Our starting design is a 74-residue helical minibinder set against a phage neck terminator protein from Sodalis. Every structure here is modelled, and every verdict on binding is computed rather than measured.

Target: MMQVTLTLDDILDVLQAFLVGNIGIGEVWSSQVNRVPMPHGDVAIMTPLFFKRLGTTWATNQDTGNTDSSTVTKHVLRTLDVQIDLYGRHAAENAVMLETLFRDGYAVDAIHALHPAITPLYASDVHQNVFNTDAHQYLERYIVTLTMQTQIDIIIPQAFFDWAAVSPYQADQETLA

Starting design: SEELMERFVDLVEEVGFVGDSERVEELIRRMIRKFPHPGVYQLIAELLEISNSPMAREVKRRLEEIVEEERRNQ

Computed backbone of the complex, before any changes:
């Protein structure tokens, strides 16, 4: 059965664990949730943005001696940008800490301990966004965009390349060259 | 083939991370047009099944129609 070893949810789960456990933000949400609760204290909201290929892909074979159980793994390196919106009483402090630590080998070690296929690369400068509410209150938001390298492995059974065995869709013979 | 694998990687990325059904369908059509082997259908069908997003389920529901349209346009 084909398998993809790293999903967007996996990446966001790792990042959430880092933000909570290593930065110390009390509550972390993904913006992909239709209903985000009203923040009550320090909060981070994660929004995935851009997914870019870093370079070439490569393949490895897992030969078991049996064609039915052998696989080809395609290894894919991509970057993912995730926007982090920070709210709360300590949002400025948390943004600076995130910017600082994500750029440091600290984050590399911490994130590799959570998942070896994810590597921090870069954090943007902290950006502040302030807007006025109807109650004449200012709501401050601090924004840091994180870039990380991801390795996505696609594991494909070699049996998929036996076209006659796996497809009732087409009866025409496939002649091997 | 090497090109088939490259196009399949592109599809995996679009299905799993980008999520635009129109782009996913466009890639599927290009793959079927370029690689008219029955196993290509099976690879695409399995990817959409394991992804199981609302977009992937919709594209999977339409997959036989997409394949027939591309075969007729050959």
């Amino acid at each position: 059965m084909m398998q993809v070893t790293l999903t967007l949810d996996d990446i966001l789960d790792v990042l959430q664990a880092f933000l909570v456990g290593n930065i110390g933000i009390g509550e972390v949400w993904s913006s992909q949730v239709n209903r985000v609760p009203m923040p009550h204290g320090d909060v981070a909201i994660m929004t995935p943005l851009f997914f870019k290929r870093l370079g070439t892909t490569w393949a490895t074979n897992q030969d078991t001696g049996n064609t039915d159980s052998s696989t080809v793994t395609k290894h894919v390196l991509r970057t993912l940008d995730v926007q982090i919106d920070l709210y709360g009483r300590h949002a400025a402090e948390n943004a600076v800490m995130l910017e600082t630590l994500f750029r440091d080998g600290y984050a590399v070690d911490a994130i590799h301990a959570l998942h070896p296929a994810i590597t921090p690369l870069y954090a943007s400068d902290v950006h502040q966004n302030v807007f006025n509410t109807d109650a004449h209150q200012y709501l401050e938001r601090y924004i840091v965009t994180l870039t990380m390298q991801t390795q996505i492995d696609i594991i494909i059974p070699q049996a998929f390349f036996d076209w006659a065995a796996v497809s009732p869709y087409q009866a025409d013979q496939e002649t091997l060259a | 083939s090497e090109e088939l694998m490259e196009r399949f990687v592109d599809l995996v990325e679009e299905v799993g991370f980008v999520g635009d059904s129109e782009r996913v369908e466009e890639l599927i059509r290009r793959m079927i047009r370029k690689f008219p082997h029955p196993g290509v259908y099976q690879l695409i069908a399995e990817l959409l099944e394991i992804s199981n997003s609302p977009m992937a389920r919709e594209v999977k529901r339409r997959l036989e129609e997409i394949v027939e349209e591309e075969r007729r346009n050959q």

The binder's first helix lies along the target's strands. Its E6, D10 and E13 form salt bridges with a basic patch made of target R53, K74 and R78, while its F8, V9 and F17 meet hydrophobic side chains. The third helix and the loop before it touch target M2, F160 and W163. Each candidate carries mutations in the binder and is compared with the reference, the best design so far.

What does E46→D do to predicted affinity?

Prediction: It lowers it. E46, in the third helix, rests against target M2 and hydrogen-bonds to its backbone. With aspartate, the model finds no reliable pose. The charge is the same, so the shorter side chain may simply fail to reach.

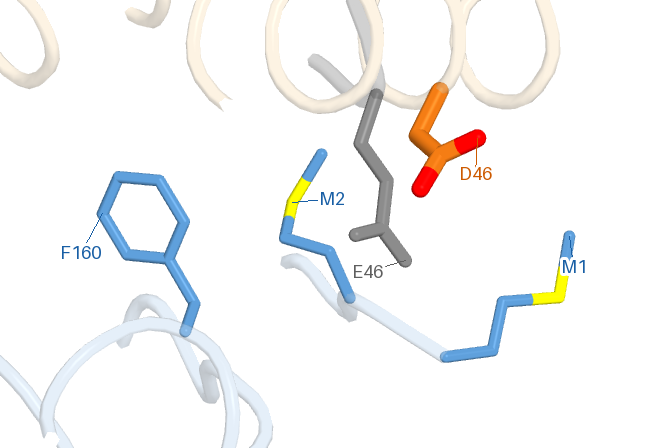
E46→D beside target M1, M2 and F160, with the old side chain gray, the new one orange and target residues blue. These views use one predicted model apiece and draw its polar contacts as dashes; some don't hold up in repeat predictions, and the text doesn't count them.

Is it true that V40→M leaves predicted binding unaffected?

Prediction: Yes, essentially. Valine and methionine both lean on target W163 from the third helix. Binder E13 picks up target F51, but binder L4 and V12 lose touch with target W163 and V4, so the changes may cancel. The reference stays.

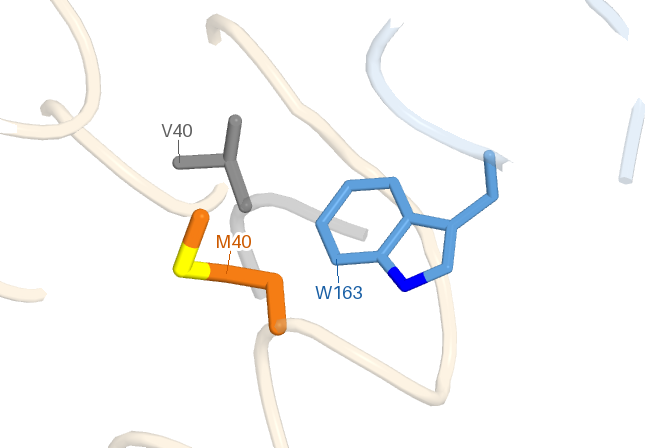
V40→M next to target W163.

True or false: the L4→D + F17→I candidate is expected to bind less tightly than the reference.

Prediction: True, far less tightly. In the first helix, L4 touches target W163, and F17 sits among target T7, L8, I11, F51 and I152. No convincing pose remains. A charge against tryptophan and a smaller group in a hydrophobic pocket could each be costly.

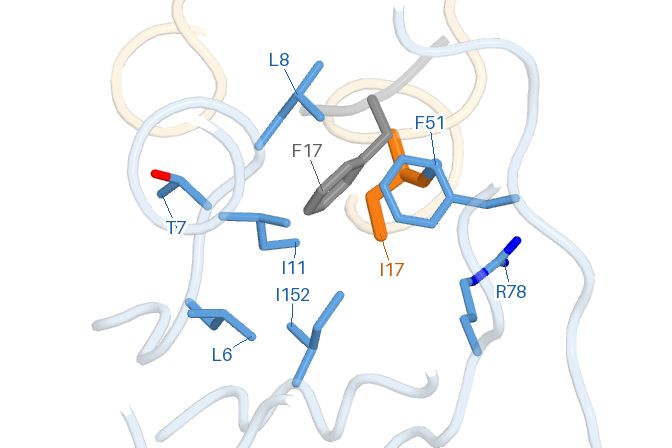
F17→I among target T7, L8, I11, F51 and I152.

Claim: V40→M + E46→F binds about as well as the reference in the model. True or false?

Prediction: False; it binds much worse, and its placement is uncertain. V40→M alone was neutral, so suspicion falls on phenylalanine, which cannot make E46's hydrogen bond to the backbone of target M2.

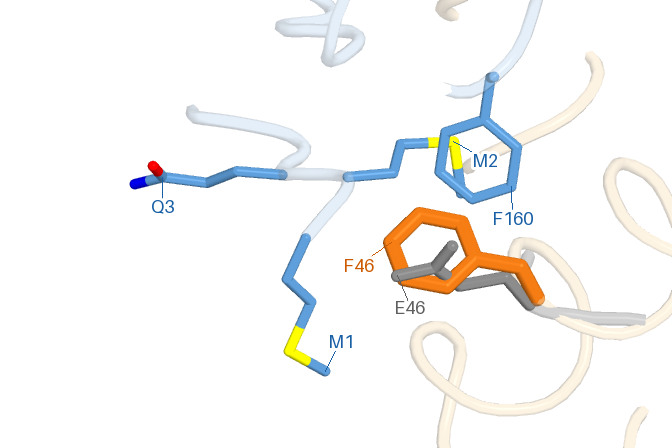
E46→F near target M1, M2, Q3 and F160, with the candidate laid onto the earlier pose.

If the reference acquires E6→K + E46→L, which way does predicted binding move?

Prediction: Sharply downward, with no trustworthy pose. E6, in the first helix, pairs with target R53 and K74 and hydrogen-bonds to target T57. Lysine would bring like charges together, while leucine at 46 gives up the bond to target M2. We cannot separate these costs.

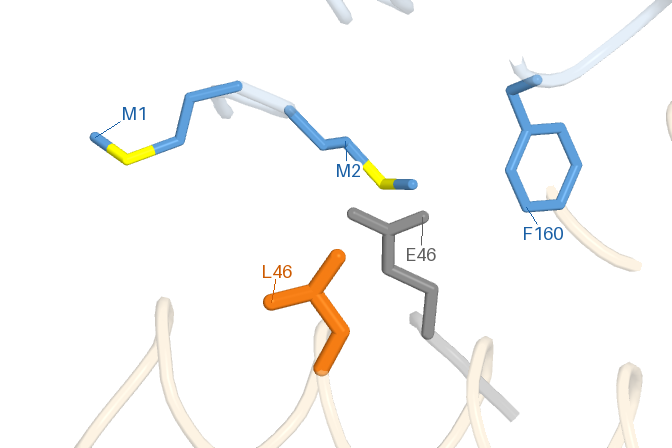
E46→L beside target M1, M2 and F160.

With E13→K, would the modelled binder hold on more firmly?

Prediction: No, far less firmly. E13, midway along the first helix, forms salt bridges with target R53 and R78. The lysine candidate cannot be placed with confidence, plausibly because those arginines repel it.

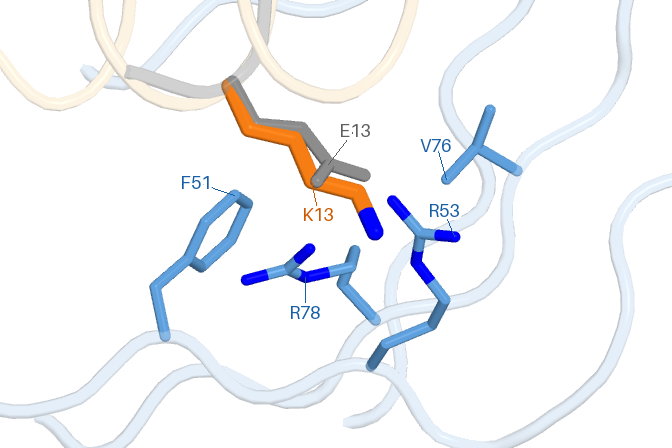
E13→K facing target F51, R53, V76 and R78, overlaid on the earlier pose.

Tell me what D10→Y + I50→V does to computed affinity.

Prediction: It leaves it about unchanged. In the first helix, D10's salt bridge to target R53 gives way to tyrosine lying against that arginine. In the third, valine keeps isoleucine's contact with target M2. Binder E13 also gains target F51. Packing may make up for the lost charge pair, but neither mutation is kept.

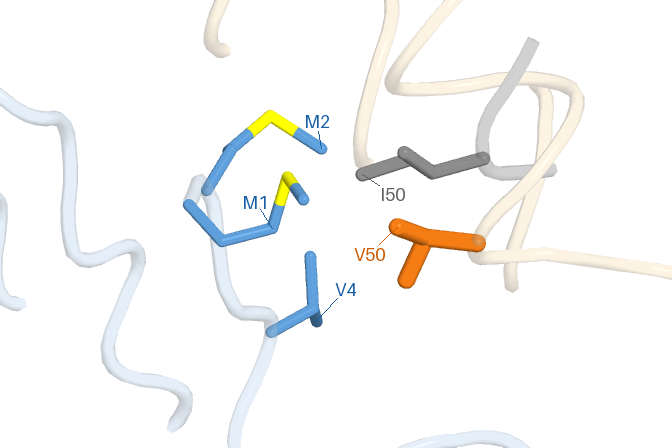
I50→V near target M1, M2 and V4.

Would V9→A + E46→R leave predicted binding unaffected?

Prediction: No, it would drop, and the pose becomes doubtful. V9, in the first helix, nestles against target K74, V76 and I154, a space alanine would fill poorly. Arginine reverses the charge at 46, beside target M2. Either could be responsible.

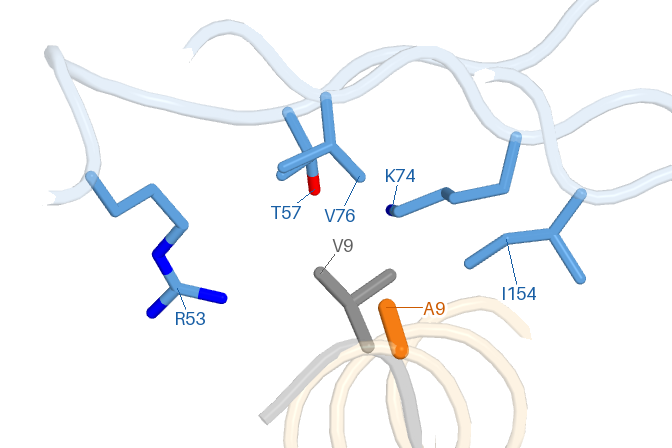
V9→A opposite target R53, T57, K74, V76 and I154.

True or false: G16→L + H37→F binds less tightly than the reference in the model.

Prediction: False; it binds more tightly. G16, in the first helix, only grazes target L8, whereas leucine packs against target V4. In the loop, H37 touches target W163, and phenylalanine adds target A159 and F160. The binder shifts: its F8 gains target F160 and its I50 gains target V4, while its V9, V12 and F17 each give up some packing. Broader hydrophobic coverage probably helps, though neither mutation is tested alone. This candidate becomes the reference.

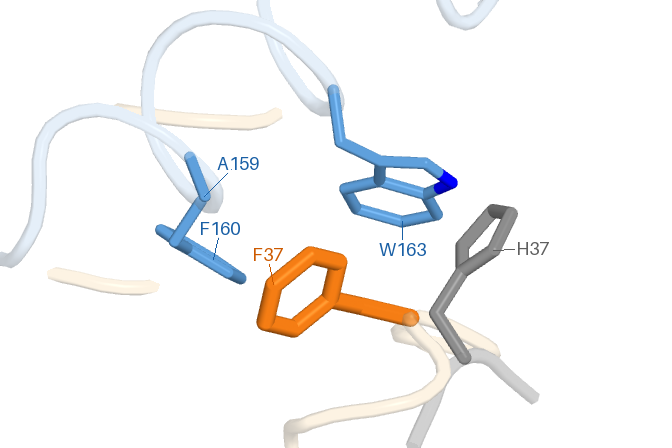
H37→F against target A159, F160 and W163, with the old binder laid onto the new pose.

Claim: adding V40→M to this reference leaves computed binding about equal. True or false?

Prediction: False; the candidate binds better. In the shifted pose, V40 has no lasting contact, but the longer methionine reaches target F160. Binder F35 also meets F160, although binder L43 leaves target M2. The same mutation was neutral earlier, so its value seems to depend on the pose and its neighbours. M40 joins L16 and F37 in the reference.

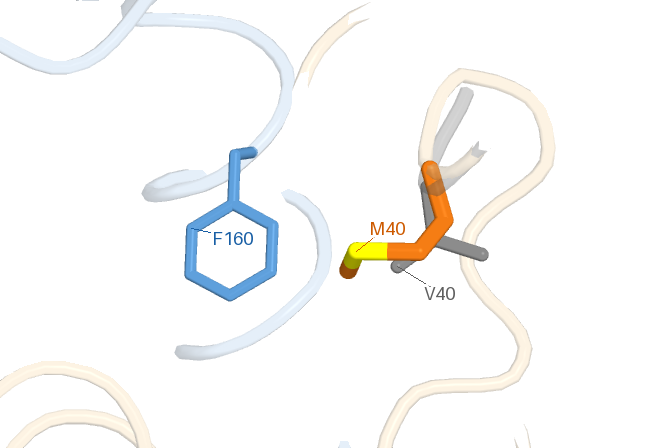
V40→M next to target F160.

Suppose the reference acquires L4→I + F8→G. Where does predicted binding go?

Prediction: Steeply down, with no dependable pose. L4 now touches target W163, A164 and S167, while F8 spans target M2, I156 and F160. Glycine removes that ring and tends to loosen helices, and isoleucine changes the shape at 4, so both may contribute.

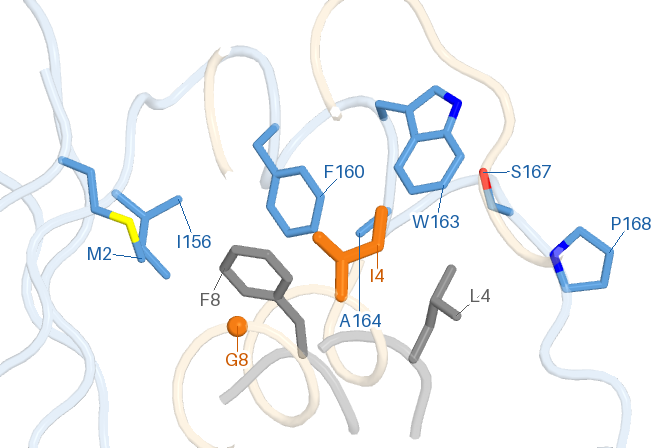
L4→I + F8→G near target M2, I156, F160, W163, A164 and S167, superimposed on the earlier pose.

Given E46→F, would the binder be expected to grip more firmly?

Prediction: No, much less firmly. E46 lies against target M1 and M2, still bonded to the M2 backbone. Phenylalanine alone is enough to leave the pose unresolved, suggesting that a hydrophobic ring cannot stand in for that polar contact.

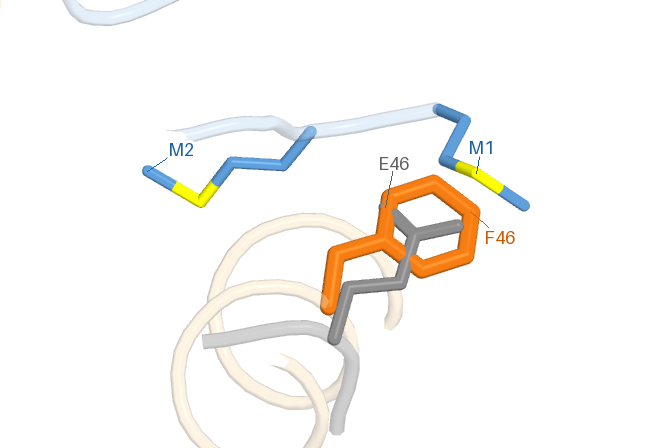
E46→F beside target M1 and M2, laid onto the earlier pose.

What does L4→G + F35→Y do to modelled affinity?

Prediction: It lowers it greatly. L4 and the loop residue F35 both touch target W163, and F35 also meets target F160; neither replacement keeps a stable contact. The binder moves, its S1 loses backbone hydrogen bonds to target A165 and S167, and its E3 leaves target Y169. New packing along the first helix apparently cannot compensate, and the blame could lie with either mutation.

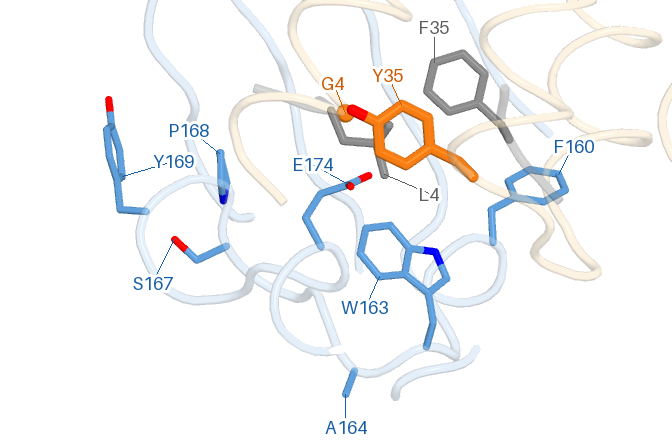
L4→G + F35→Y near target F160, W163, A164, S167 and Y169.

Is it true that L43→M makes no difference to predicted binding?

Prediction: No, binding drops. L43, in the third helix, packs against target P157 and F160; methionine keeps F160 but trades P157 for M2. The pose shifts and, despite some new packing, binder S1 loses its backbone bonds to target A164, A165 and S167. Leucine's branched shape may help hold the binder where those bonds can form.

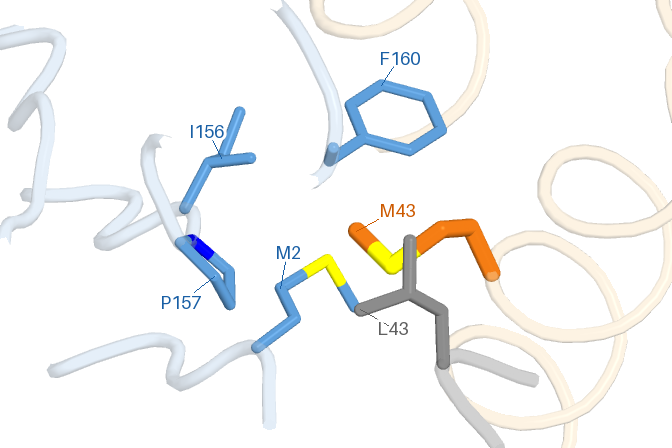
L43→M among target M2, I156, P157 and F160.

True or false: L4→I + D10→F is computed to bind less tightly than the reference.

Prediction: True. Isoleucine only brushes target F161, giving up leucine's contacts with target W163, A164 and S167. Phenylalanine rests on target R53 in place of the salt bridge. Again the binder shifts and its S1 bonds go. An aromatic at 10 was tolerated earlier, which points toward position 4, though the reference and the companion mutation were different.

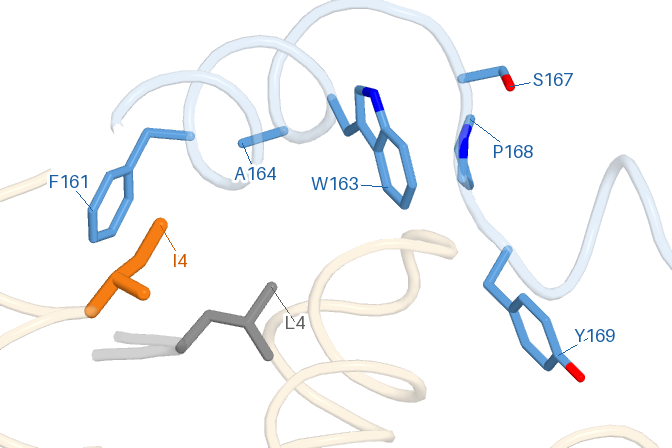
L4→I near target F161, W163, A164, S167 and Y169.

Claim: L27→N + E46→W and the reference have about equal predicted affinity. True or false?

Prediction: False; the candidate is far weaker. Position 27, in the second helix, makes no consistent target contact either way, though asparagine might unsettle the binder's own fold. Tryptophan touches target M1, M2 and F160 but lacks the hydrogen bond to M2, and the shifted binder loses its S1 bonds too. The added bulk seems a poor exchange.

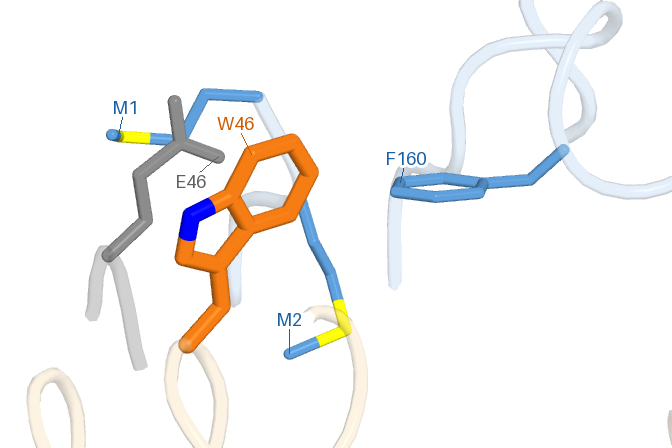
E46→W against target M1, M2 and F160.

If we introduce F17→Q + L27→M, in which direction does modelled binding move?

Prediction: Far downward, and no clear pose emerges. F17 packs against target L8, F51 and I152, a hydrophobic pocket ill suited to glutamine. L27 has no regular contact with the target, so losing the ring is the likelier cause, though it is not isolated.

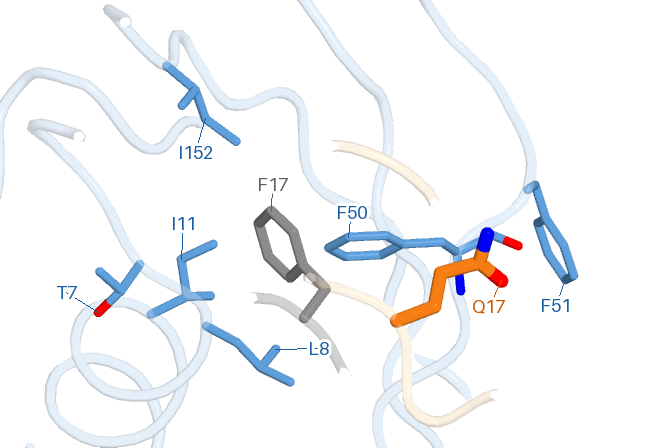
F17→Q among target T7, L8, I11, F51 and I152.

With E13→L, would the binder be predicted to hold the target more firmly?

Prediction: Yes, more firmly. Glutamate pairs with target R53 and R78 and lies against target V76, R78 and I154. Leucine gives up the salt bridges, keeps that packing and adds target F51 and I152. The site appears to reward hydrophobic fit more than charge pairing, while still rejecting lysine beside its arginines. The mutation is kept.

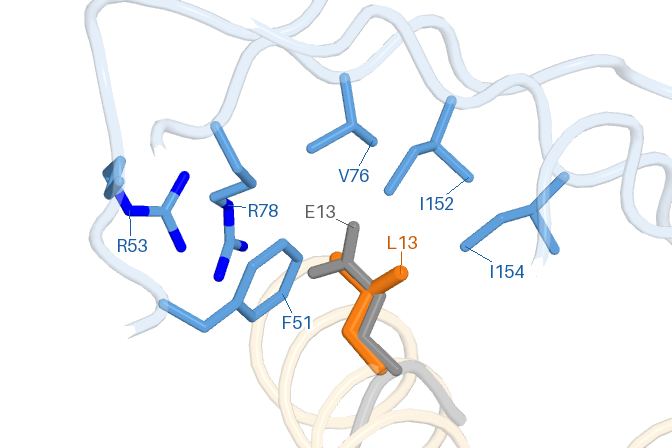
E13→L among target F51, R53, V76, R78, I152 and I154.

That candidate is the best overall. It carries E13→L + G16→L + H37→F + V40→M, has a confidently modelled interface and is predicted to bind far better than the starting design.

Final design: SEELMERFVDLVLEVLFVGDSERVEELIRRMIRKFPFPGMYQLIAELLEISNSPMAREVKRRLEEIVEEERRNQ

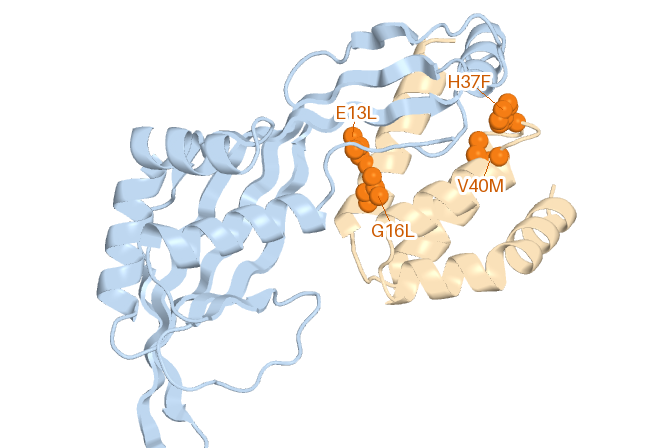
The final complex, with the target pale blue, the binder pale orange and side chains that differ from the start as orange spheres.

So what does this target want? The predictions favor hydrophobic coverage in two regions. Along the first helix, binder L13 and F17 cover the surface around target F51 and I152, with binder L16 on target V4. Around target F160 and W163, the favored set is binder L4, F8, F35, F37, M40 and L43. Several of these were only changed in pairs, so their individual shares are uncertain.

The predictions also favor glutamate at binder 46, bonded to the backbone of target M2, and a pose that lets binder S1 bond to the backbone of target A164, A165 and S167. Binder E6 and D10 remain paired with the basic patch, though 10 seems the more forgiving. What they argue against is lysine facing that patch, replacing E46, swapping L43 for methionine, and putting small or polar residues at the hydrophobic anchors.